Student: Which surface of the target, an HTH marR-type domain-containing protein from Bacillota, does this antibody Fv cover?

Tutor: It covers a patch of strands, loops and neighboring helices, where charged side chains lie among hydrophobic ones. The structures here are generated by a model, and every effect on binding is predicted by scoring them, not measured.

Student: I number each chain sequentially, without an antibody numbering scheme.

The target is: MKKHYGGTLISQIKQLQDRVFNKILKEEGIYEFNGQQGRILFSLWKDEKLSLIELSKRTSLAKTTLSSMVERMKNDGLLIVEESKEDKRSLIIYLSNKTLSLESKINRATKRMGDIFYKGLSEEEASELDRLLNKVKENLKDE

The starting heavy and light chains are: VH: QVQLQQPGAELVQPGTSVRLSCKASGYDFTRRYIHWVKQRPGQGLEWIGEISPRNGKTNYNEKFKTKATLTVDKSSSTAYMQLSSLTSEDSAVYYCTRGLSPGIPLGYWGQGTLVTVSA VL: DIQMTQSPASLSASVGETVTITCRASGNKENFIAWYQQKQGKSPQLLVYNANKLADGVPSRFSGSESGTQYSLKINSLQPEDFGSYYCQHHNANGYTFGSGTKLELK

Structure prediction before any mutation:
Amino acid sequence: MKKHYGGTLISQIKQLQDRVFNKILKEEGIYEFNGQQGRILFSLWKDEKLSLIELSKRTSLAKTTLSSMVERMKNDGLLIVEESKEDKRSLIIYLSNKTLSLESKINRATKRMGDIFYKGLSEEEASELDRLLNKVKENLKDE
Amino acid sequence: QVQLQQPGAELVQPGTSVRLSCKASGYDFTRRYIHWVKQRPGQGLEWIGEISPRNGKTNYNEKFKTKATLTVDKSSSTAYMQLSSLTSEDSAVYYCTRGLSPGIPLGYWGQGTLVTVSA
Amino acid sequence: DIQMTQSPASLSASVGETVTITCRASGNKENFIAWYQQKQGKSPQLLVYNANKLADGVPSRFSGSESGTQYSLKINSLQPEDFGSYYCQHHNANGYTFGSGTKLELK
């Protein structure tokens, strides 16, 4: 059976991507959050509001880690956290006005990151890469 | 182009139920809550409730919690509101609406459905 | 439960005048306030969100402001197309509340 290096490559890509994206954020004048916090913000940007459980699923962050991050981001004015009226044990998390005011800068930053990440790939190759990465992600769930 | 399409009118009898539709197009239907708003002739706007098309989760204005039932059909990108036990107080225009983008409320509106509850 | 007290209920003005419509929110410091215009027989249209941000395509003669729990919509130099009804609206993650409305009529 031929040996593959996908896991090692993913670890290296994460390190490089975090470094590149933090540089892009700084160049766009975004000092309010870092790359890891950006994963949380972008999940909420895609969907209007999420529970902590839903956000944990979207980010693949452990619930305890995510809870700590959300609390810090709330205290920094990046997120709003409210009790659900329909389920008092549940918290609803969504973007603050401070974060929403950064929309044009965030859009430029994410476009620049995407252009670097997919550079030299055709639309078909980019789509296939996304599909394969998602399949690997699904294999790792529930382990 | 984001569009929310509603039928123009419904004529219904007291004591019955009616189901109003709101067909969404021009965006990923599962990404945004659909809201419903009531307006009686010559009166103001009342928020009825909202529904997530992704998972069917609802939030209702307490006033309408027993009057309205919100549902969605993802396959047809259509939101529904059922109004039960109709009375003359339910005669109104009913709008469906959606936010423009995350955090910007109620920016896209349907044209409204006029519900008339005949005697 | 946020209550929205909107005033005045009706207002008569001439083209070229400047008018102000107000809303007072009961309580919360995290009030997400929007303003809507509704012309007779038409759907409402968003004018202002987040108390003072103009929606795309809205003329700059409209402006929103806040002071404490009081919120204002100002319309400078009224145009014929500005007559109609205006509503303030509060929201949070759990719901939405509209003010009672202000009917702006040509004097």

What does the first trial, R to W at heavy position 32, do?

Tutor: This CDR-H1 arginine hydrogen-bonds to the backbone of target K46 and rests against E48. The replacement is expected to hurt. No reliable pose emerges, perhaps because a rigid indole cannot stand in for a flexible, positive side chain beside an acidic loop.

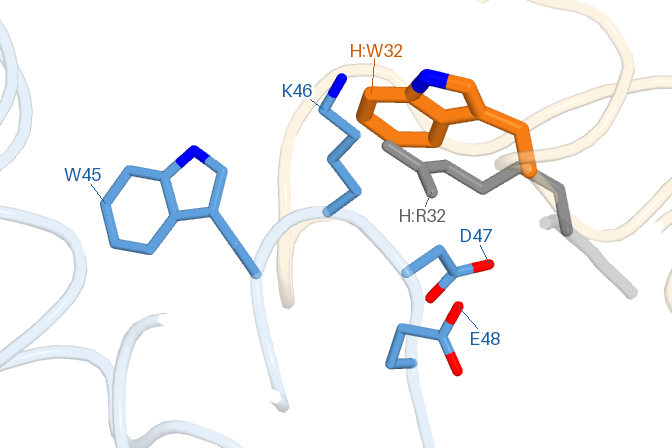
R to W at heavy position 32 near target W45, K46, D47 and E48, with the old side chain gray, the new one orange and the target's residues blue. Throughout, dashed lines are the polar contacts of just the one model drawn; the text counts only contacts that most of the models share.

Student: What about E to P at heavy position 50?

Tutor: Heavy E50, in CDR-H2, forms a salt bridge with target K49. By the score, proline is inferior, and the model cannot place the binder with confidence. Proline removes the charge and restricts the backbone, and either could be responsible.

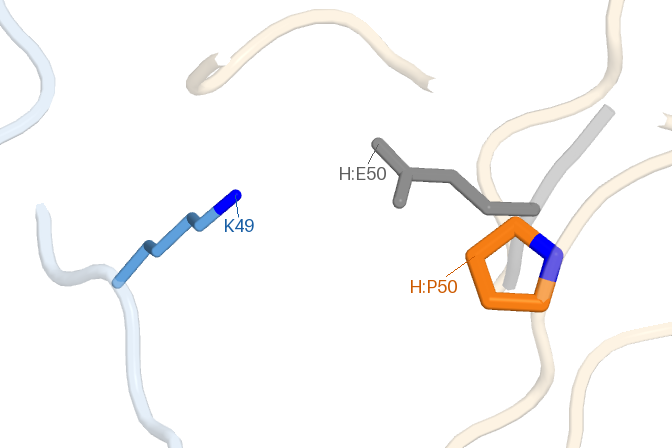
E to P at heavy position 50, with target K49.

Student: And R to F at heavy position 32?

Tutor: The baseline is still the starting design, whose arginine touches target K46 and E48. This replacement is expected to hurt too. The pose is uncertain, and phenylalanine, like tryptophan, probably misses the arginine's charge or reach.

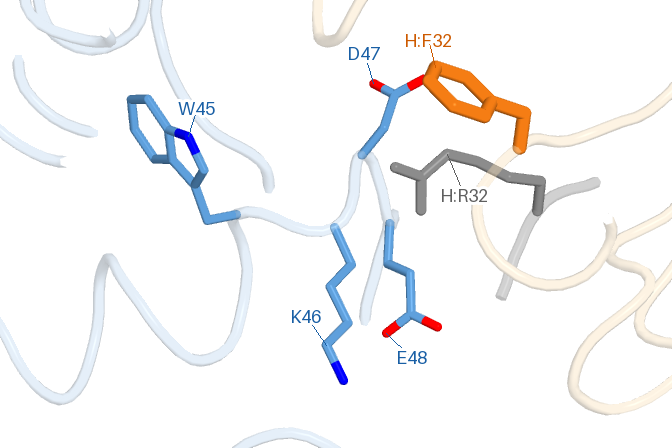
R to F at heavy position 32, with target W45, K46, D47 and E48.

Student: How does Y to H at heavy position 33 fare?

Tutor: This CDR-H1 tyrosine lies against target K49, and its backbone hydrogen-bonds to E48. Histidine comes out inferior by the score and yields no dependable pose. It could in principle keep the backbone bond, so the loss may lie in the smaller ring covering the lysine less well.

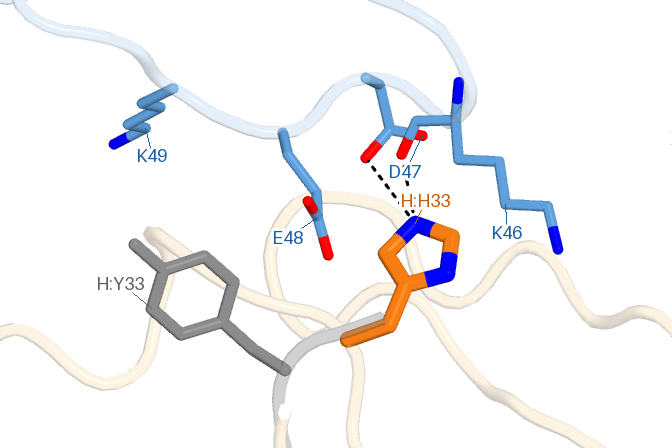
Y to H at heavy position 33, with target K46, D47, E48 and K49.

Student: What happens with G to P at heavy position 103?

Tutor: The glycine, in CDR-H3, only grazes target L100. Proline is expected to help, and it enters the baseline. It packs against target Y94 and N97, while heavy P102 gains L100, heavy I104 gains E48, and heavy R54 bonds to the K46 backbone. Light F32 loses its packing on target N97, and light N50 its hydrogen bond there. Added surface and a stiffer loop plausibly outweigh those losses.

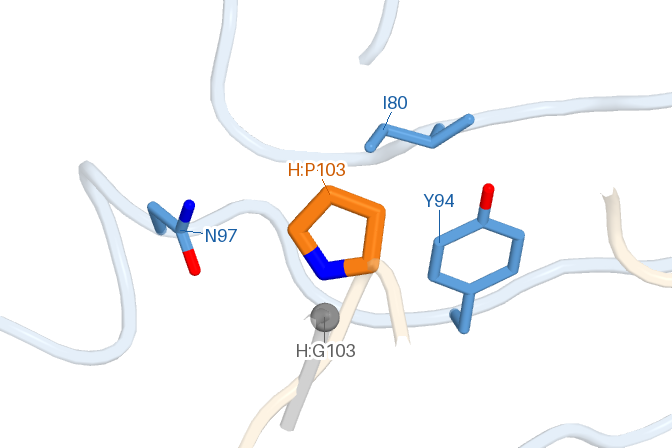
G to P at heavy position 103, with target I80, Y94 and N97 and the old binder laid onto the new pose.

Student: On the light chain, what about A to Y at position 93?

Tutor: This CDR-L3 alanine nestles against target I92 and Y94, and its backbone hydrogen-bonds to K49 and E82. Tyrosine is far inferior by the score. No trustworthy arrangement is found, which suggests that the ring cannot fit where the backbone comes so close to the target.

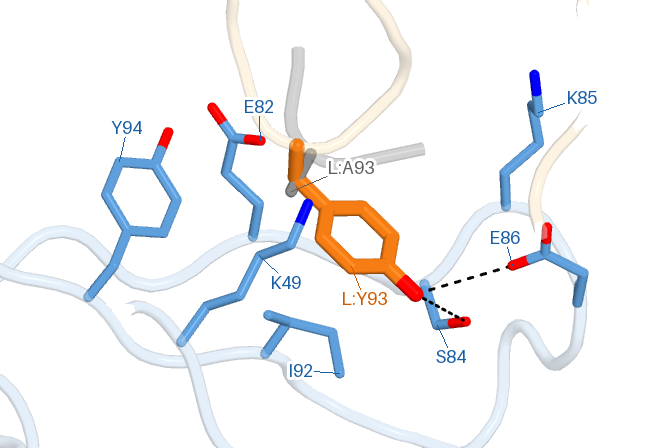
A to Y at light position 93, with target K49, E82, S84, K85, E86, I92 and Y94.

Student: And R to Y at heavy position 32?

Tutor: In the current baseline, the arginine just packs against target E48. Tyrosine is expected to hurt greatly, and leaves the pose unresolved. All three aromatic replacements fare worse here, so charge or flexibility may matter, though that one contact hardly explains so large a drop.

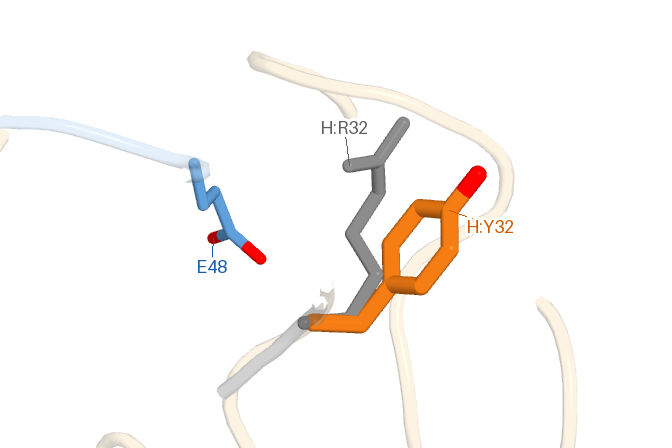
R to Y at heavy position 32, with target E48 and the variant laid onto the earlier design's pose.

Student: What does N to L at light position 92 do?

Tutor: The asparagine, in CDR-L3, leans on target E82. The score rates leucine inferior, so the baseline stays. Leucine still touches E82, light N94 gains a hydrogen bond to that residue, and heavy P103 reaches target L100, but heavy R54 loses its bond to the K46 backbone. These mixed changes give no clear explanation, although a nonpolar group may be a poor neighbor for a carboxylate.

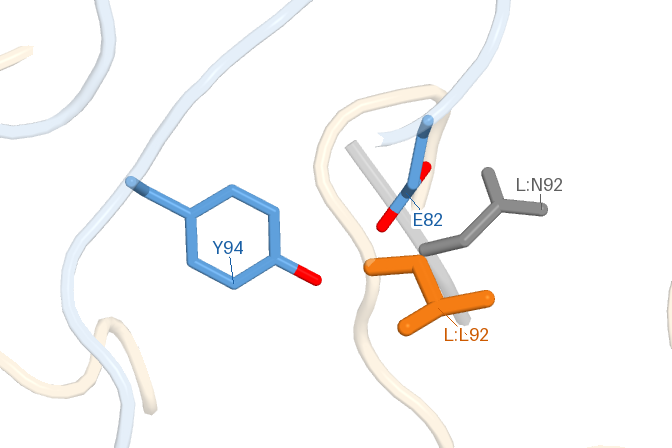
N to L at light position 92, with target E82 and Y94.

Student: How about N to S at light position 94?

Tutor: This CDR-L3 asparagine hydrogen-bonds to the backbone of target E83 and K85, and packs against S84 and K85. Serine is expected to hurt badly. The model settles on no convincing complex, and a short hydroxyl side chain probably cannot span the backbone groups that the amide reaches.

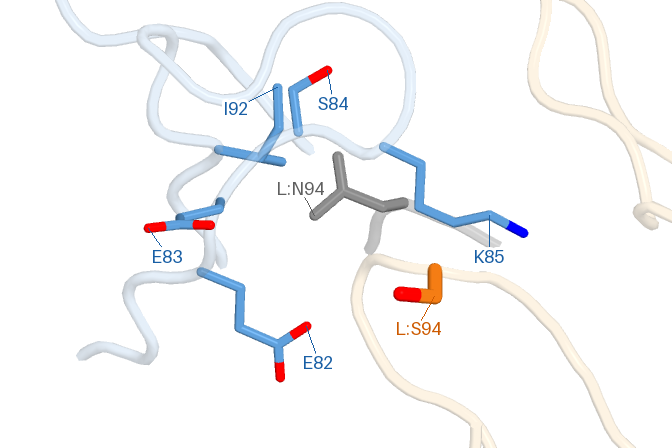
N to S at light position 94, with target E82, E83, S84, K85 and I92.

Student: And A to Q at light position 93?

Tutor: The alanine has its backbone bonds to target K49 and E82, and its packing on I92 and Y94. Glutamine proves much inferior by the score, with no secure pose. Since it is flexible and polar, the trouble at this position seems to be size more than aromatic character.

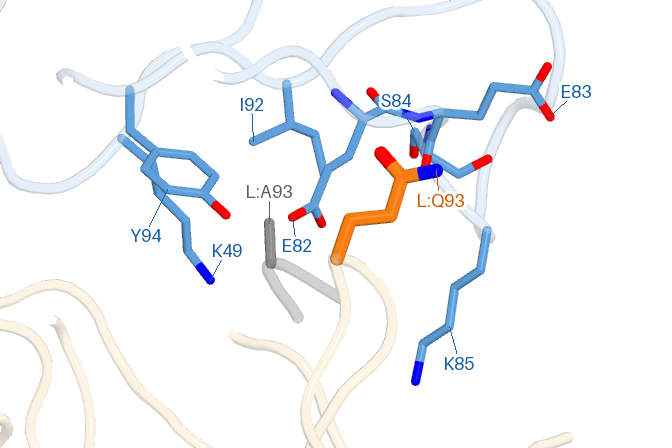
A to Q at light position 93, with target K49, E82, E83, S84, K85, I92 and Y94 and the variant laid onto the earlier design's pose.

Student: What about A to F at that position?

Tutor: The replacement removes the same methyl from beside target I92 and Y94, and it is expected to hurt severely. Placement is again doubtful. Hydrophobic neighbors apparently do not welcome a larger hydrophobic group when there is no room for it.

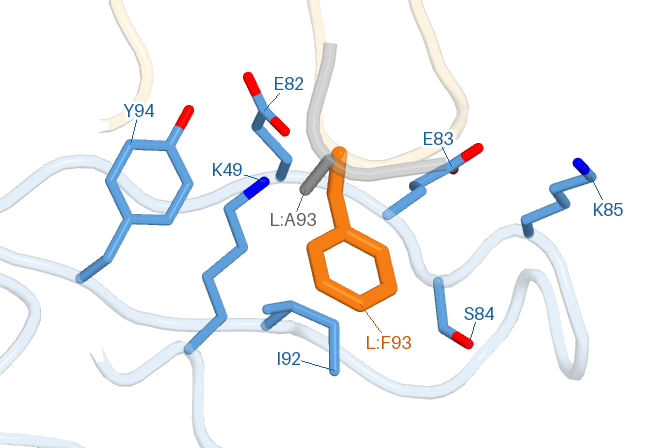
A to F at light position 93, with target K49, E82, E83, S84, K85, I92 and Y94.

Student: What comes of P to E at heavy position 103?

Tutor: The proline sits against target Y94 and N97. Glutamate is superior by the score and takes its place in the baseline. It packs on target I80, S96 and N97, and hydrogen-bonds to both the backbone and side chain of N97. Heavy S101 also bonds to N97, heavy I104 shifts from target E48 to N97, and heavy R31 forms a salt bridge with the target's own E103. Both proline and glutamate improve on glycine, so filling this space probably counts, with glutamate adding polar bonds.

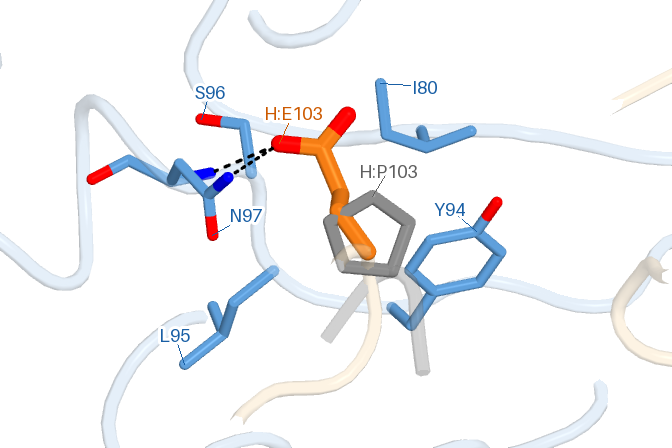
P to E at heavy position 103, with target I80, Y94, L95, S96 and N97.

Student: And N to E at light position 94?

Tutor: The asparagine bonds to the target backbone at E83 and K85 and lies along S84 and K85. Glutamate is expected to hurt a great deal. No credible pose results, despite the nearby lysine. Its side chain is longer and cannot donate hydrogen bonds, so, taken with serine, it suggests that the amide's exact length and bonding pattern matter.

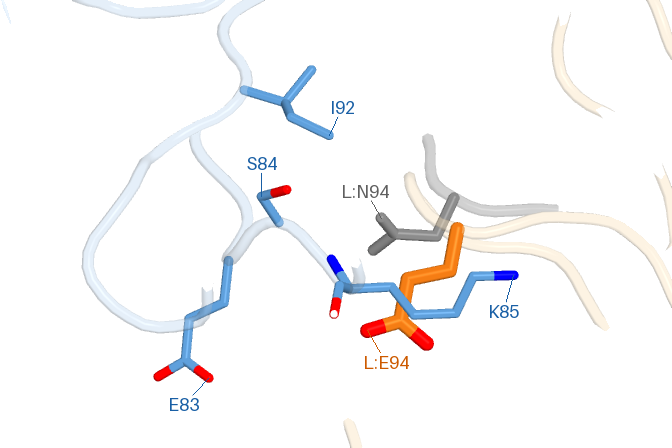
N to E at light position 94, with target E83, S84, K85 and I92 and the variant laid onto the earlier design's pose.

Student: How does R to N at heavy position 54 compare?

Tutor: This CDR-H2 arginine packs on target K46 and D47, bonds to the K46 backbone, and forms a salt bridge with D47. The replacement is expected to help and is carried forward. Asparagine keeps the backbone bond and hydrogen-bonds to D47, as heavy N55 now does too. A compact pair of amides may suit this loop better than one long, charged side chain.

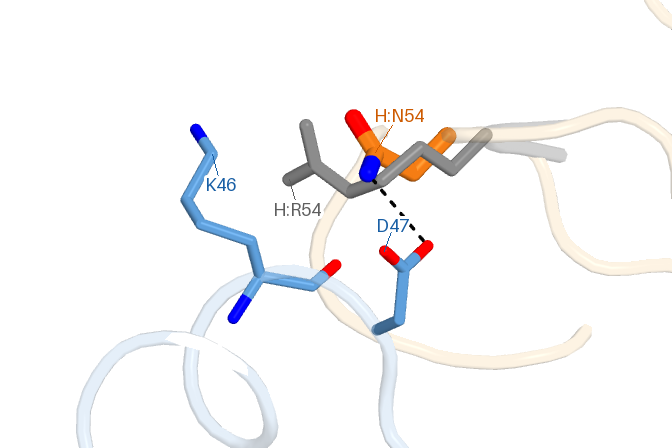
R to N at heavy position 54, with target K46 and D47.

Student: And N to Y at light position 92?

Tutor: By now the asparagine only brushes target E82. Tyrosine is nonetheless far inferior by the score, and its pose remains in doubt. So light a contact does not explain this, but both leucine and tyrosine may disturb the loop that positions light A93 and N94.

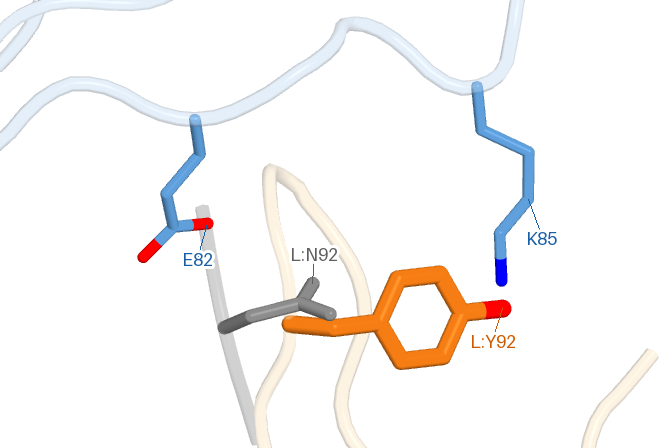
N to Y at light position 92, with target E82 and K85 and the variant laid onto the earlier design's pose.

Student: Which design is best overall, and what does this target want?

Tutor: The best combines G to E at heavy position 103 with R to N at heavy position 54. It is far superior to the start by the score, and its predicted interface is moderately confident.

Its chains are: VH: QVQLQQPGAELVQPGTSVRLSCKASGYDFTRRYIHWVKQRPGQGLEWIGEISPNNGKTNYNEKFKTKATLTVDKSSSTAYMQLSSLTSEDSAVYYCTRGLSPEIPLGYWGQGTLVTVSA VL: DIQMTQSPASLSASVGETVTITCRASGNKENFIAWYQQKQGKSPQLLVYNANKLADGVPSRFSGSESGTQYSLKINSLQPEDFGSYYCQHHNANGYTFGSGTKLELK

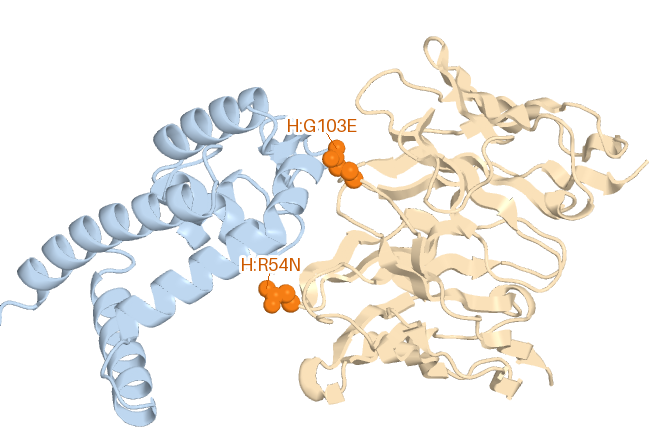
The whole final complex, with the target pale blue, the binder pale orange and the side chains that differ from the start as orange spheres.

Tutor: The predictions favor hydrogen-bonding partners for target N97, supplied by heavy E103 and S101, and amides at heavy 54 and 55 beside target D47. They favor keeping heavy Y33 against target E48 and K49, with heavy E50 answering the lysine's charge. On the light chain, they favor a small alanine at 93 against target I92 and Y94, and an asparagine at 94 for the backbone of target E83 and K85. They argue against larger side chains at light 93, serine or glutamate at light 94, leucine or tyrosine at light 92, aromatics at heavy 32, histidine at heavy 33 and proline at heavy 50.